User: The target is a PadR family transcriptional regulator: MSVRSQLLKGVLDGCVLSIIEKETVYGYELSKKLQEAGLDDVSEGTIYPVLLRLQKNGYIRGDMRPSESGPNRKYYSLTDEGRAALNELAVEWERIAEPVTSLMKRGNKND

The starting nanobody, numbered sequentially along its chain, is: QVQLVESGGGLVQPGGSLRLSCAASGFNFEDYVMNWVRQPPGKGLEWVSDIVGDNAFTTYVDSVEGRFTIIRDNDKKMVYLQMTSLKTEDTAVYYCAKDNPLSHGDYLDHEGQGTQVTVSS

Computed backbone of the complex, before any changes:
Amino acid sequence: MSVRSQLLKGVLDGCVLSIIEKETVYGYELSKKLQEAGLDDVSEGTIYPVLLRLQKNGYIRGDMRPSESGPNRKYYSLTDEGRAALNELAVEWERIAEPVTSLMKRGNKND
Amino acid sequence: QVQLVESGGGLVQPGGSLRLSCAASGFNFEDYVMNWVRQPPGKGLEWVSDIVGDNAFTTYVDSVEGRFTIIRDNDKKMVYLQMTSLKTEDTAVYYCAKDNPLSHGDYLDHEGQGTQVTVSS
């Protein structure tokens, strides 16, 4: 596990929930939206465990959309419990983001 | 190599029951959502049911809700489909499938030959 993956482990759930809240997506689209947001090396081995955990916790649901002329895809949407979980994560992130940034600041250039 | 081996199909009368089994190997079974899909005669694949985790969350297509139960055994790497109150429209080849959620292509990865269920009076 890379240092970046270790740092993301606690917040990636919120990032995924945030994307799904804005629009229903399937897994490939989710991966692309994470890249567009600047999380461009989050691997499939990292994303799928997040999707599985969020489904196990009842925060997202997957709807299979069968197609006779194209690939079958599972689209994800938030549950009410998922919206509540996202709101809580966002509040707690706001509380810790500034202190964490301040403590990790590399000082010479700005002092 | 992913391998999925279905069994337990057969010929039953309407109102009857069957239990299908799927033996899985070649992947970390407990880390995947498992599915049943079916192919009725002359039609494309229909998704039937999925199961997440240790039987924590199950979802069913409307036409089988209340009649079919999906079960998994992570220790044995098995998925089951307990079917009751069978109807003639349930006649199909049944496949189990592993999720492939980040694929450009088909979301469902079904490798087995399937098992035939025929509901006929």
């Amino acid at each position: 596990m890379s240092v970046r993956s270790q740092l993301l482990k606690g917040v990636l759930d919120g990032c995924v929930l945030s994307i799904i809240e804005k629009e229903t997506v399937y897994g490939y689209e989710l991966s692309k939206k994470l890249q567009e947001a600047g999380l461009d090396d989050v691997s499939e081995g990292t994303i799928y465990p997040v999707l599985l955990r969020l489904q196990k916790n009842g925060y997202i649901r997957g709807d299979m959309r069968p197609s006779e002329s194209g690939p079958n895809r599972k689209y994800y949407s938030l549950t009410d419990e998922g919206r509540a979980a996202l709101n809580e994560l966002a509040v707690e992130w706001e509380r810790i983001a500034e202190p964490v940034t301040s403590l990790m600041k590399r000082g010479n250039k700005n002092d | 190599q992913v391998q999925l081996v279905e069994s337990g199909g057969g010929l039953v009368q309407p109102g009857g029951s069957l239990r299908l089994s799927c033996a899985a190997s070649g992947f970390n079974f407990e880390d995947y959502v498992m599915n049943w899909v079916r192919q009725p005669p002359g039609k494309g694949l229909e998704w039937v049911s999925d199961i997440v985790g240790d039987n924590a969350f199950t979802t069913y297509v409307d036409s089988v809700e209340g009649r079919f139960t999906i079960i998994r055994d992570n220790d044995k790497k098995m998925v089951y489909l307990q079917m009751t109150s069978l109807k003639t429209e349930d006649t199909a080849v049944y496949y189990c499938a592993k999720d492939n959620p980040l694929s450009h292509g088909d979301y469902l990865d079904h490798e087995g030959q399937g098992t035939q269920v025929t509901v006929s009076s």

Advisor: Every structure and effect on binding described here is a computational prediction, not a measurement.

User: The first round changes binder Glu30 to Asp, Asp99 to Tyr and Leu102 to Val. Is that a gain, a loss or neutral for binding?

Advisor: Glu30 grazes target Leu52, Asp99 forms a salt bridge with target Lys74, and Leu102 rests against target Gly27, Glu44 and Ile47. The prediction is a loss, so the starting design remains the incumbent. The variant cannot be placed reliably. Removing the salt bridge may contribute, but no substitution is isolated.

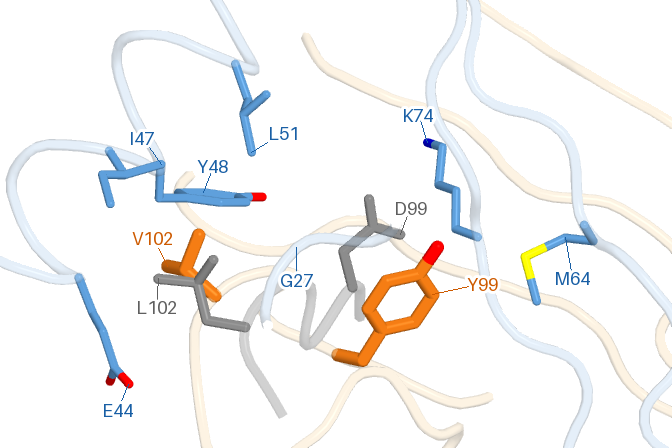
Leu102 to Val and Asp99 to Tyr near target Ile47 and Lys74, with old side chains gray, new ones orange and target residues blue. Each close-up shows one of several predicted models, with close polar atoms joined by dashes; the text goes by what most predictions agree on, which may be fewer bonds.

User: Is complex formation favoured or disfavoured by Phe57 to Asn, Leu102 to Gly and His104 to Trp?

Advisor: Phe57 lies against target Lys56, Asn57 and Gly58, Leu102 covers the target's Ile47 patch, and His104 hydrogen-bonds to target Tyr28 and Arg73. Neither: predicted binding is about the same, and the incumbent stays. In a shifted pose, Asn57 bonds to the backbone of target Gln55, and Trp104 takes over the patch Leu102 vacates, perhaps offsetting that loss.

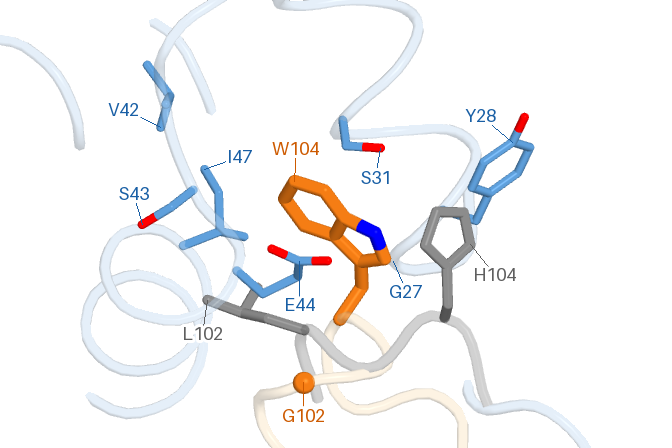
His104 to Trp and Leu102 to Gly near target Tyr28, Glu44 and Ile47, with the old binder overlaid on the new pose.

User: Give a verdict on Tyr107 to Ala: tighter, looser or the same?

Advisor: Tyr107 contacts target Met64, Arg73 and Lys74 and shares a backbone hydrogen bond with target Asn72. Far tighter, as modelled, making this the incumbent. Ala107 keeps all but the Lys74 contacts, while binder Pro101 gains target Tyr76 and binder Leu108 gains target Asn72. Removing the bulky ring probably lets the loop settle better.

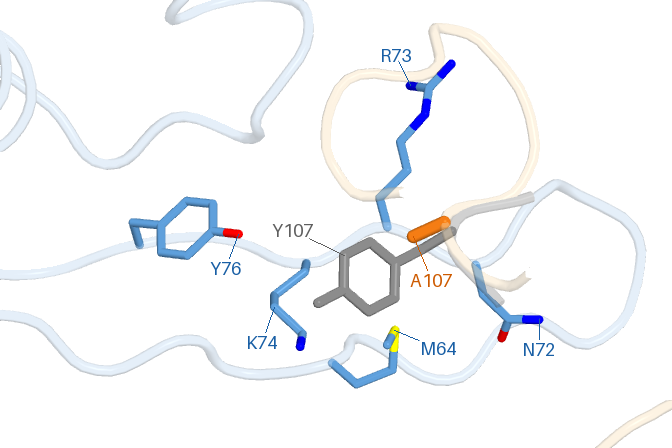
Tyr107 to Ala beside target Met64, Asn72, Arg73 and Lys74.

User: Would Glu30 to Asp alone make the binder better?

Advisor: Glu30 only brushes target Lys56 and Leu52. Probably not; predicted binding looks unchanged, so the substitution is not kept. Asp30 brushes the same residues, suggesting that the acid's length matters little at this edge.

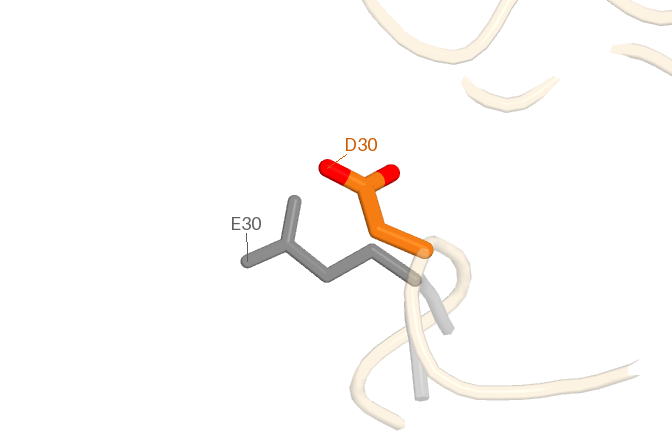
Glu30 to Asp, with no target residue close enough to draw.

User: Is the binder worse than the incumbent after Ala107 to Glu?

Advisor: Ala107 sits against target Met64 and Arg73, its backbone bonded to target Asn72. Yes, it is predicted to bind worse. Glu107 finds no stable contact, the pose moves, and binder Pro101 loses target Gly27 and Tyr76. As with tyrosine, a larger side chain seems to fit poorly here.

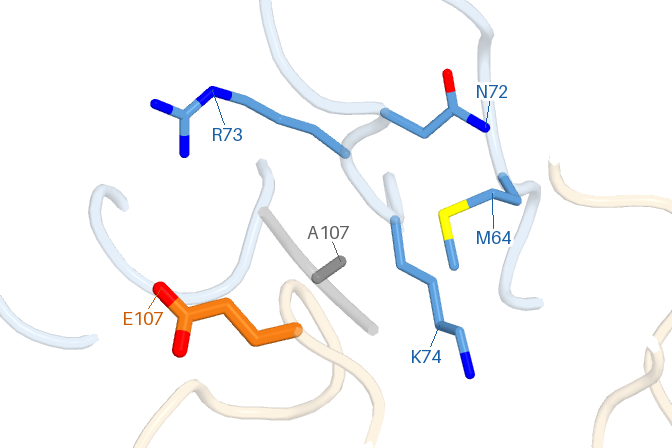
Ala107 to Glu beside target Met64, Asn72 and Arg73.

User: Check whether Leu102 to Tyr, His104 to Met and Asp106 to Asn give the target a stronger partner.

Advisor: Leu102 touches target Gly27, Glu44, Ile47 and Tyr48, His104 bonds to target Tyr26 and Arg73, and Asp106 bonds to target Asn72. Yes, a stronger partner is predicted, and it becomes the incumbent.

The pose rearranges. Tyr102 keeps only target Glu44, while Met104 nestles among target Gly27, Glu44, Ile47, Tyr48 and Leu51, its backbone bonding to target Tyr76. Asn106 meets target Tyr26 and Tyr28 and bonds to the backbone of target Lys74. Flexible, nonpolar methionine plausibly suits that largely hydrophobic patch, though the credit belongs to the three substitutions together.

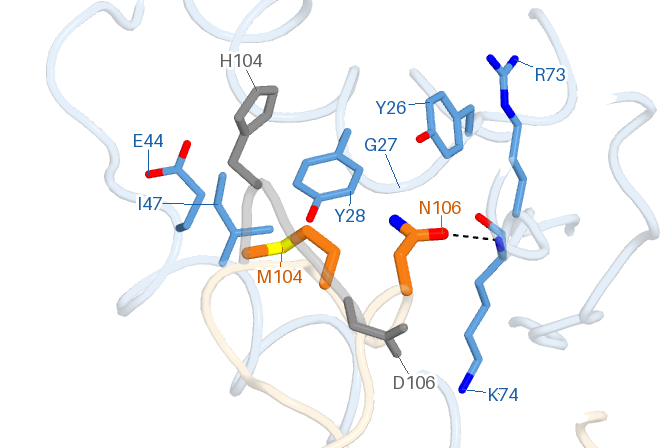
His104 to Met and Asp106 to Asn near target Tyr26, Ile47 and Lys74, with the old binder overlaid on the new pose.

User: Label Thr59 to Asn, Gly105 to Arg and Leu108 to Thr: gain, loss or neutral?

Advisor: Thr59 grazes target Gly62 and Asp63, Gly105 skims target Tyr48, Met64, Lys74 and Tyr76, and Leu108 leans on that same Met64. A large predicted loss. All three new residues make only glancing contact, and in the altered pose binder Met104 loses target Gly27 and Glu44. Arginine may not fit where glycine lay.

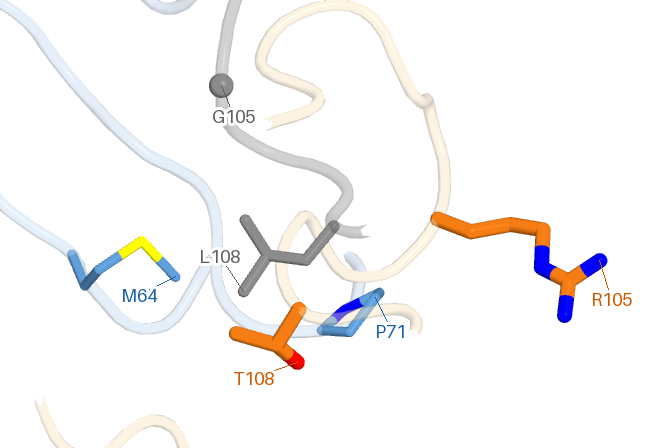
Gly105 to Arg and Leu108 to Thr near target Met64 and Pro71, with the old binder overlaid on the new pose.

User: Do Phe57 to Arg and Met104 to Ser favour or disfavour the complex?

Advisor: Phe57 rests on target Gln55, Lys56 and Gly58, and Met104 fills the hydrophobic patch. The complex is strongly disfavoured in the prediction. The binder shifts, with Arg57 bonding to the target backbone at Lys56 and Asn57, and Ser104 making only a backbone bond to target Arg73. Serine is probably too small and polar for the patch.

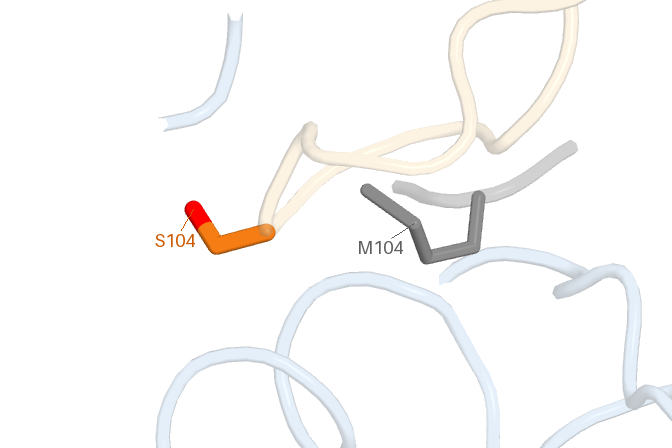
Met104 to Ser, with the old binder overlaid on the new pose and no target residue close enough to draw.

User: Is binding tighter, looser or the same with Met104 to Leu?

Advisor: Met104 contacts target Gly27, Glu44, Ile47, Tyr48 and Leu51. About the same, by prediction, so the incumbent keeps methionine. Leu104 reproduces those contacts and the backbone bond to target Tyr76, suggesting that either medium-sized hydrophobic residue serves.

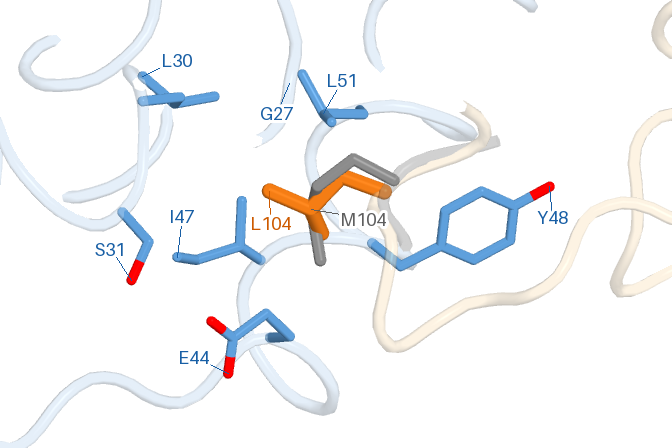
Met104 to Leu among target Gly27, Glu44, Ile47, Tyr48 and Leu51.

User: Would Phe57 to Arg, Met104 to Ser and Asn106 to Asp improve the binder?

Advisor: Phe57 lies by target Lys56, Met104 occupies the patch, and Asn106 touches target Tyr26, Tyr28 and Lys74. Probably not; modelled binding looks far worse. Arg57 bonds to the backbone of target Lys56, but the pose changes, leaving Ser104 by target Tyr28 and Arg73 and Asp106 barely reaching target Pro71 and Asn72. Losing the hydrophobic side chain at 104 is again a likely cause.

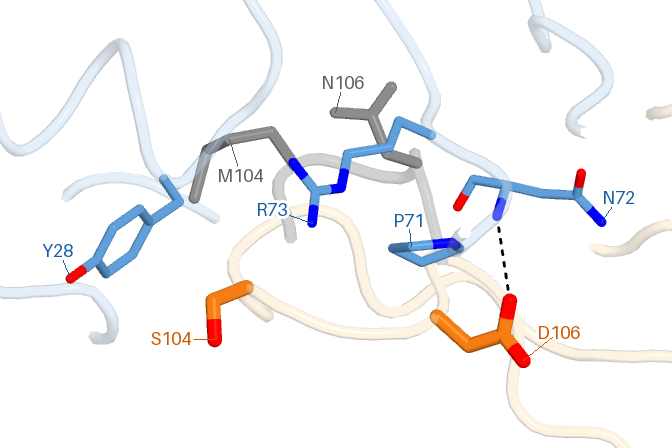
Met104 to Ser and Asn106 to Asp near target Tyr28, Asn72 and Arg73, with the old binder overlaid on the new pose.

User: Do Val52 to Ile and Gly105 to Ala leave a worse binder than the incumbent?

Advisor: Val52 presses against target Gln55 and Lys56, and Gly105 skims the target around Tyr48 and Tyr76. Yes, predicted binding is far worse. Ile52 keeps valine's contacts, but the pose shifts, Ala105 only grazes target Pro71, and binder Met104 loses target Gly27. Even a methyl group may crowd position 105, although Ile52 could also contribute.

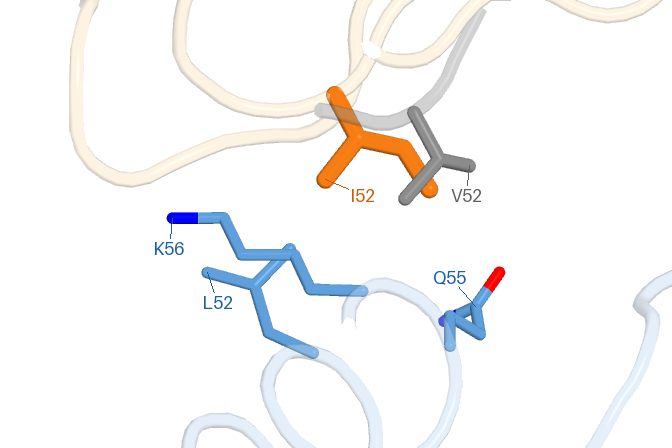
Val52 to Ile beside target Leu52, Gln55 and Lys56.

User: Does the target get a stronger partner from Tyr32 to Asp and Tyr102 to Trp?

Advisor: Tyr32 lightly touches target Tyr48 and Leu52, and Tyr102 rests on target Glu44. No, a much weaker one is predicted. Asp32 hydrogen-bonds to target Tyr48, but binder Val33 loses its backbone bond to that residue. Trp102 spreads across the patch that Met104 occupies in the incumbent, so the two may compete.

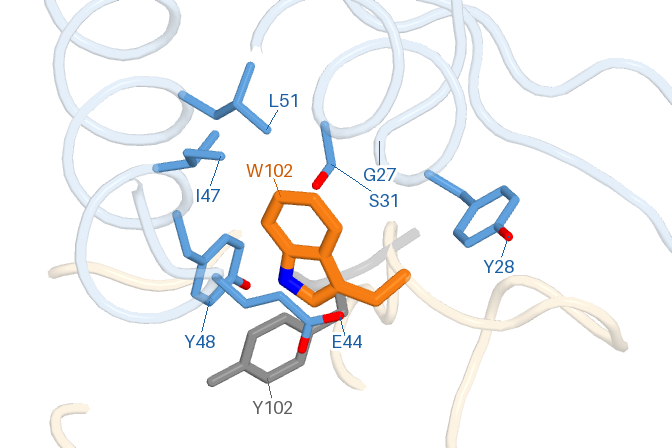
Tyr102 to Trp near target Glu44, Ile47, Tyr48 and Leu51, with the old binder overlaid on the new pose.

User: Is a round of Tyr102 to Gly, Ser103 to Asp and Asn106 to Asp a gain, a loss or neutral?

Advisor: Tyr102 contacts target Glu44, Ser103 target Tyr28, and Asn106 target Tyr26, Tyr28 and Lys74. A large computed loss. No dependable pose emerges, so contacts cannot explain it.

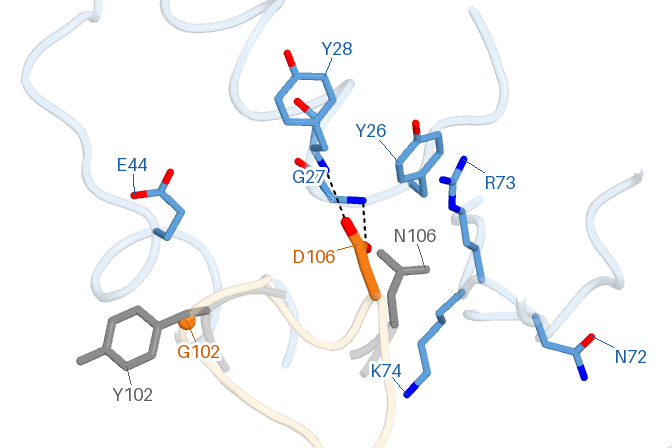
Asn106 to Asp and Tyr102 to Gly with target Tyr26, Tyr28, Glu44 and Lys74.

User: Is complex formation favoured by Gly53 to Trp and Phe57 to Tyr?

Advisor: Gly53 just reaches target Lys56, and Phe57 covers target Gln55, Lys56 and Gly58. It is predicted to be strongly disfavoured. The binder's placement becomes uncertain; tryptophan may be too bulky for glycine's site.

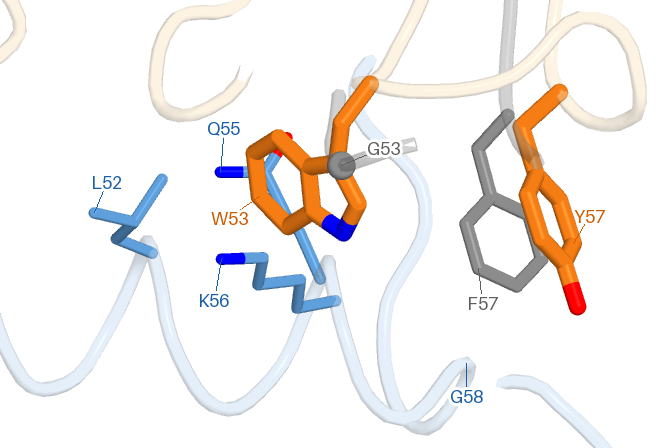
Phe57 to Tyr and Gly53 to Trp with target Gln55, Lys56 and Gly58.

User: What is the verdict on Asp31 to Tyr with Gly53 to Trp: tighter, looser or the same?

Advisor: Asp31 brushes target Tyr48 and Leu52, and Gly53 brushes target Lys56. Far looser, as computed, with no trustworthy pose. Trp53 is shared with the previous round, which casts suspicion on it without isolating it.

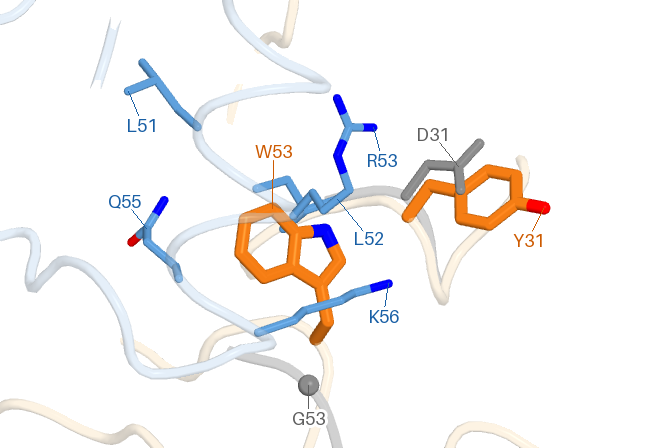
Gly53 to Trp and Asp31 to Tyr, overlaid on the earlier pose near target Leu52 and Lys56.

User: Would Tyr102 to Met and Gly105 to Val make the binder better?

Advisor: Tyr102 leans on target Glu44, and Gly105 lies lightly against target Tyr48, Met64, Lys74 and Tyr76. Probably not; the prediction is far worse. The new contacts are uncertain, but branched valine could crowd a spot that seems to need glycine.

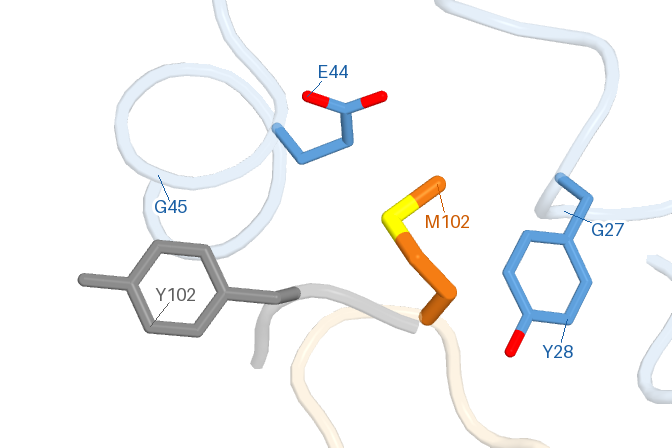
Tyr102 to Met, overlaid on the earlier pose near target Tyr28 and Glu44.

User: Is the binder worse after Tyr32 to Arg, Asp99 to Tyr and Leu108 to Tyr?

Advisor: Tyr32 grazes target Tyr48 and Leu52, Asp99 hydrogen-bonds to target Tyr48 and pairs with target Lys74, and Leu108 touches target Met64. Yes, it is expected to bind far worse. No reliable pose appears, as in the earlier round containing Tyr99, so the missing salt bridge is a plausible contributor.

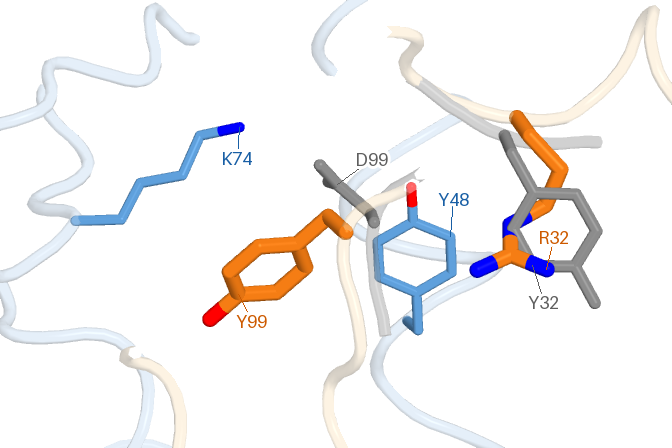
Asp99 to Tyr and Tyr32 to Arg, overlaid on the earlier pose near target Tyr48 and Lys74.

User: Check whether Met104 to Leu with Asn106 to Asp makes a stronger partner than the incumbent.

Advisor: Met104 fills the hydrophobic patch, while Asn106 touches target Tyr26 and Tyr28 and bonds to the backbone of target Lys74. Yes, the predicted partner is stronger and becomes the incumbent. Leu104 preserves methionine's contacts, and Asp106, the starting residue restored, keeps the Lys74 bond and now lies against target Arg73. Since Leu104 alone is neutral, aspartate probably supplies the gain in this setting, perhaps through attraction to those positively charged neighbours.

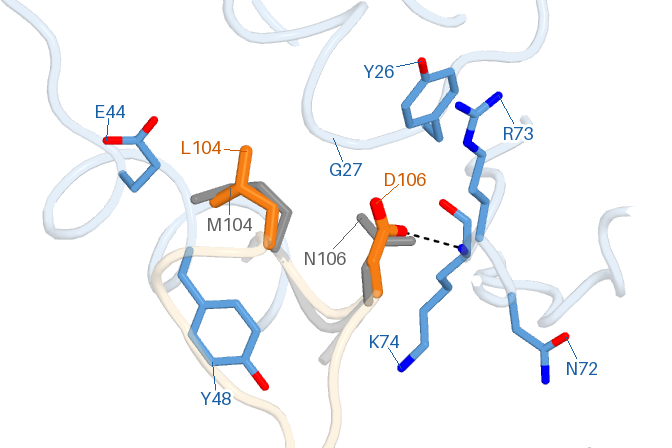
Met104 to Leu and Asn106 to Asp near target Tyr48, Arg73 and Lys74.

User: Label Leu104 to Trp with Gly105 to Leu as gain, loss or neutral.

Advisor: Leu104 sits in the target's Ile47 patch, and Gly105 skims the adjoining surface. A large loss is predicted, and the incumbent stands. The variant has no well-defined pose, possibly because two enlarged neighbours keep the loop from seating.

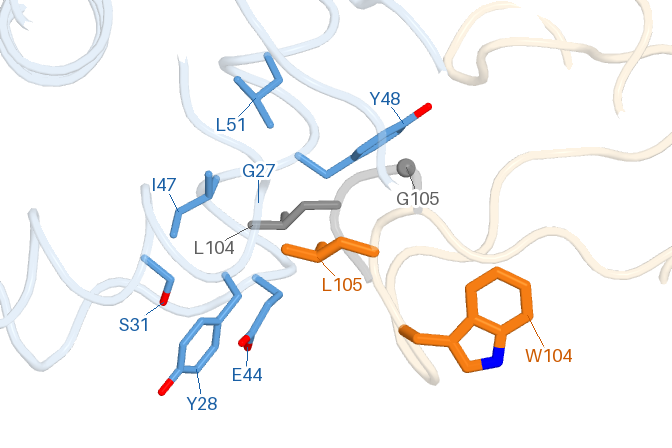
Leu104 to Trp and Gly105 to Leu, overlaid on the earlier pose near target Ile47, Tyr48 and Leu51.

User: Which design is best overall?

Advisor: The best carries Leu102 to Tyr, His104 to Leu and Tyr107 to Ala relative to the start. It is predicted to bind far better than the start, with a confidently modelled interface: QVQLVESGGGLVQPGGSLRLSCAASGFNFEDYVMNWVRQPPGKGLEWVSDIVGDNAFTTYVDSVEGRFTIIRDNDKKMVYLQMTSLKTEDTAVYYCAKDNPYSLGDALDHEGQGTQVTVSS

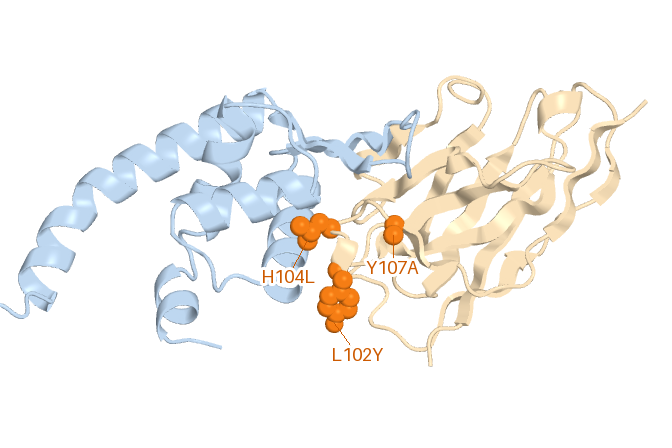
The whole final complex, with the target pale blue, the binder pale orange and side chains that differ from the start as orange spheres.

User: What does this target want from a binder?

Advisor: The predictions favour leucine or methionine at binder position 104, against target Gly27, Glu44, Ile47, Tyr48 and Leu51. The following loop does best with glycine at 105, aspartate at 106 beside target Arg73, and a small alanine at 107. Binder Asp50 and Asp99 supply negative charges to target Lys74. Hydrophobic contacts complete the interface, with binder Trp47 and Leu108 on target Met64, and binder Val52 and Phe57 around target Lys56.

The predictions disfavour tyrosine or glutamate at binder position 107. With less certainty, because these substitutions come in combinations, they also argue against replacing Gly105, serine at 104, tyrosine at 99, and tryptophan at 53 or 102.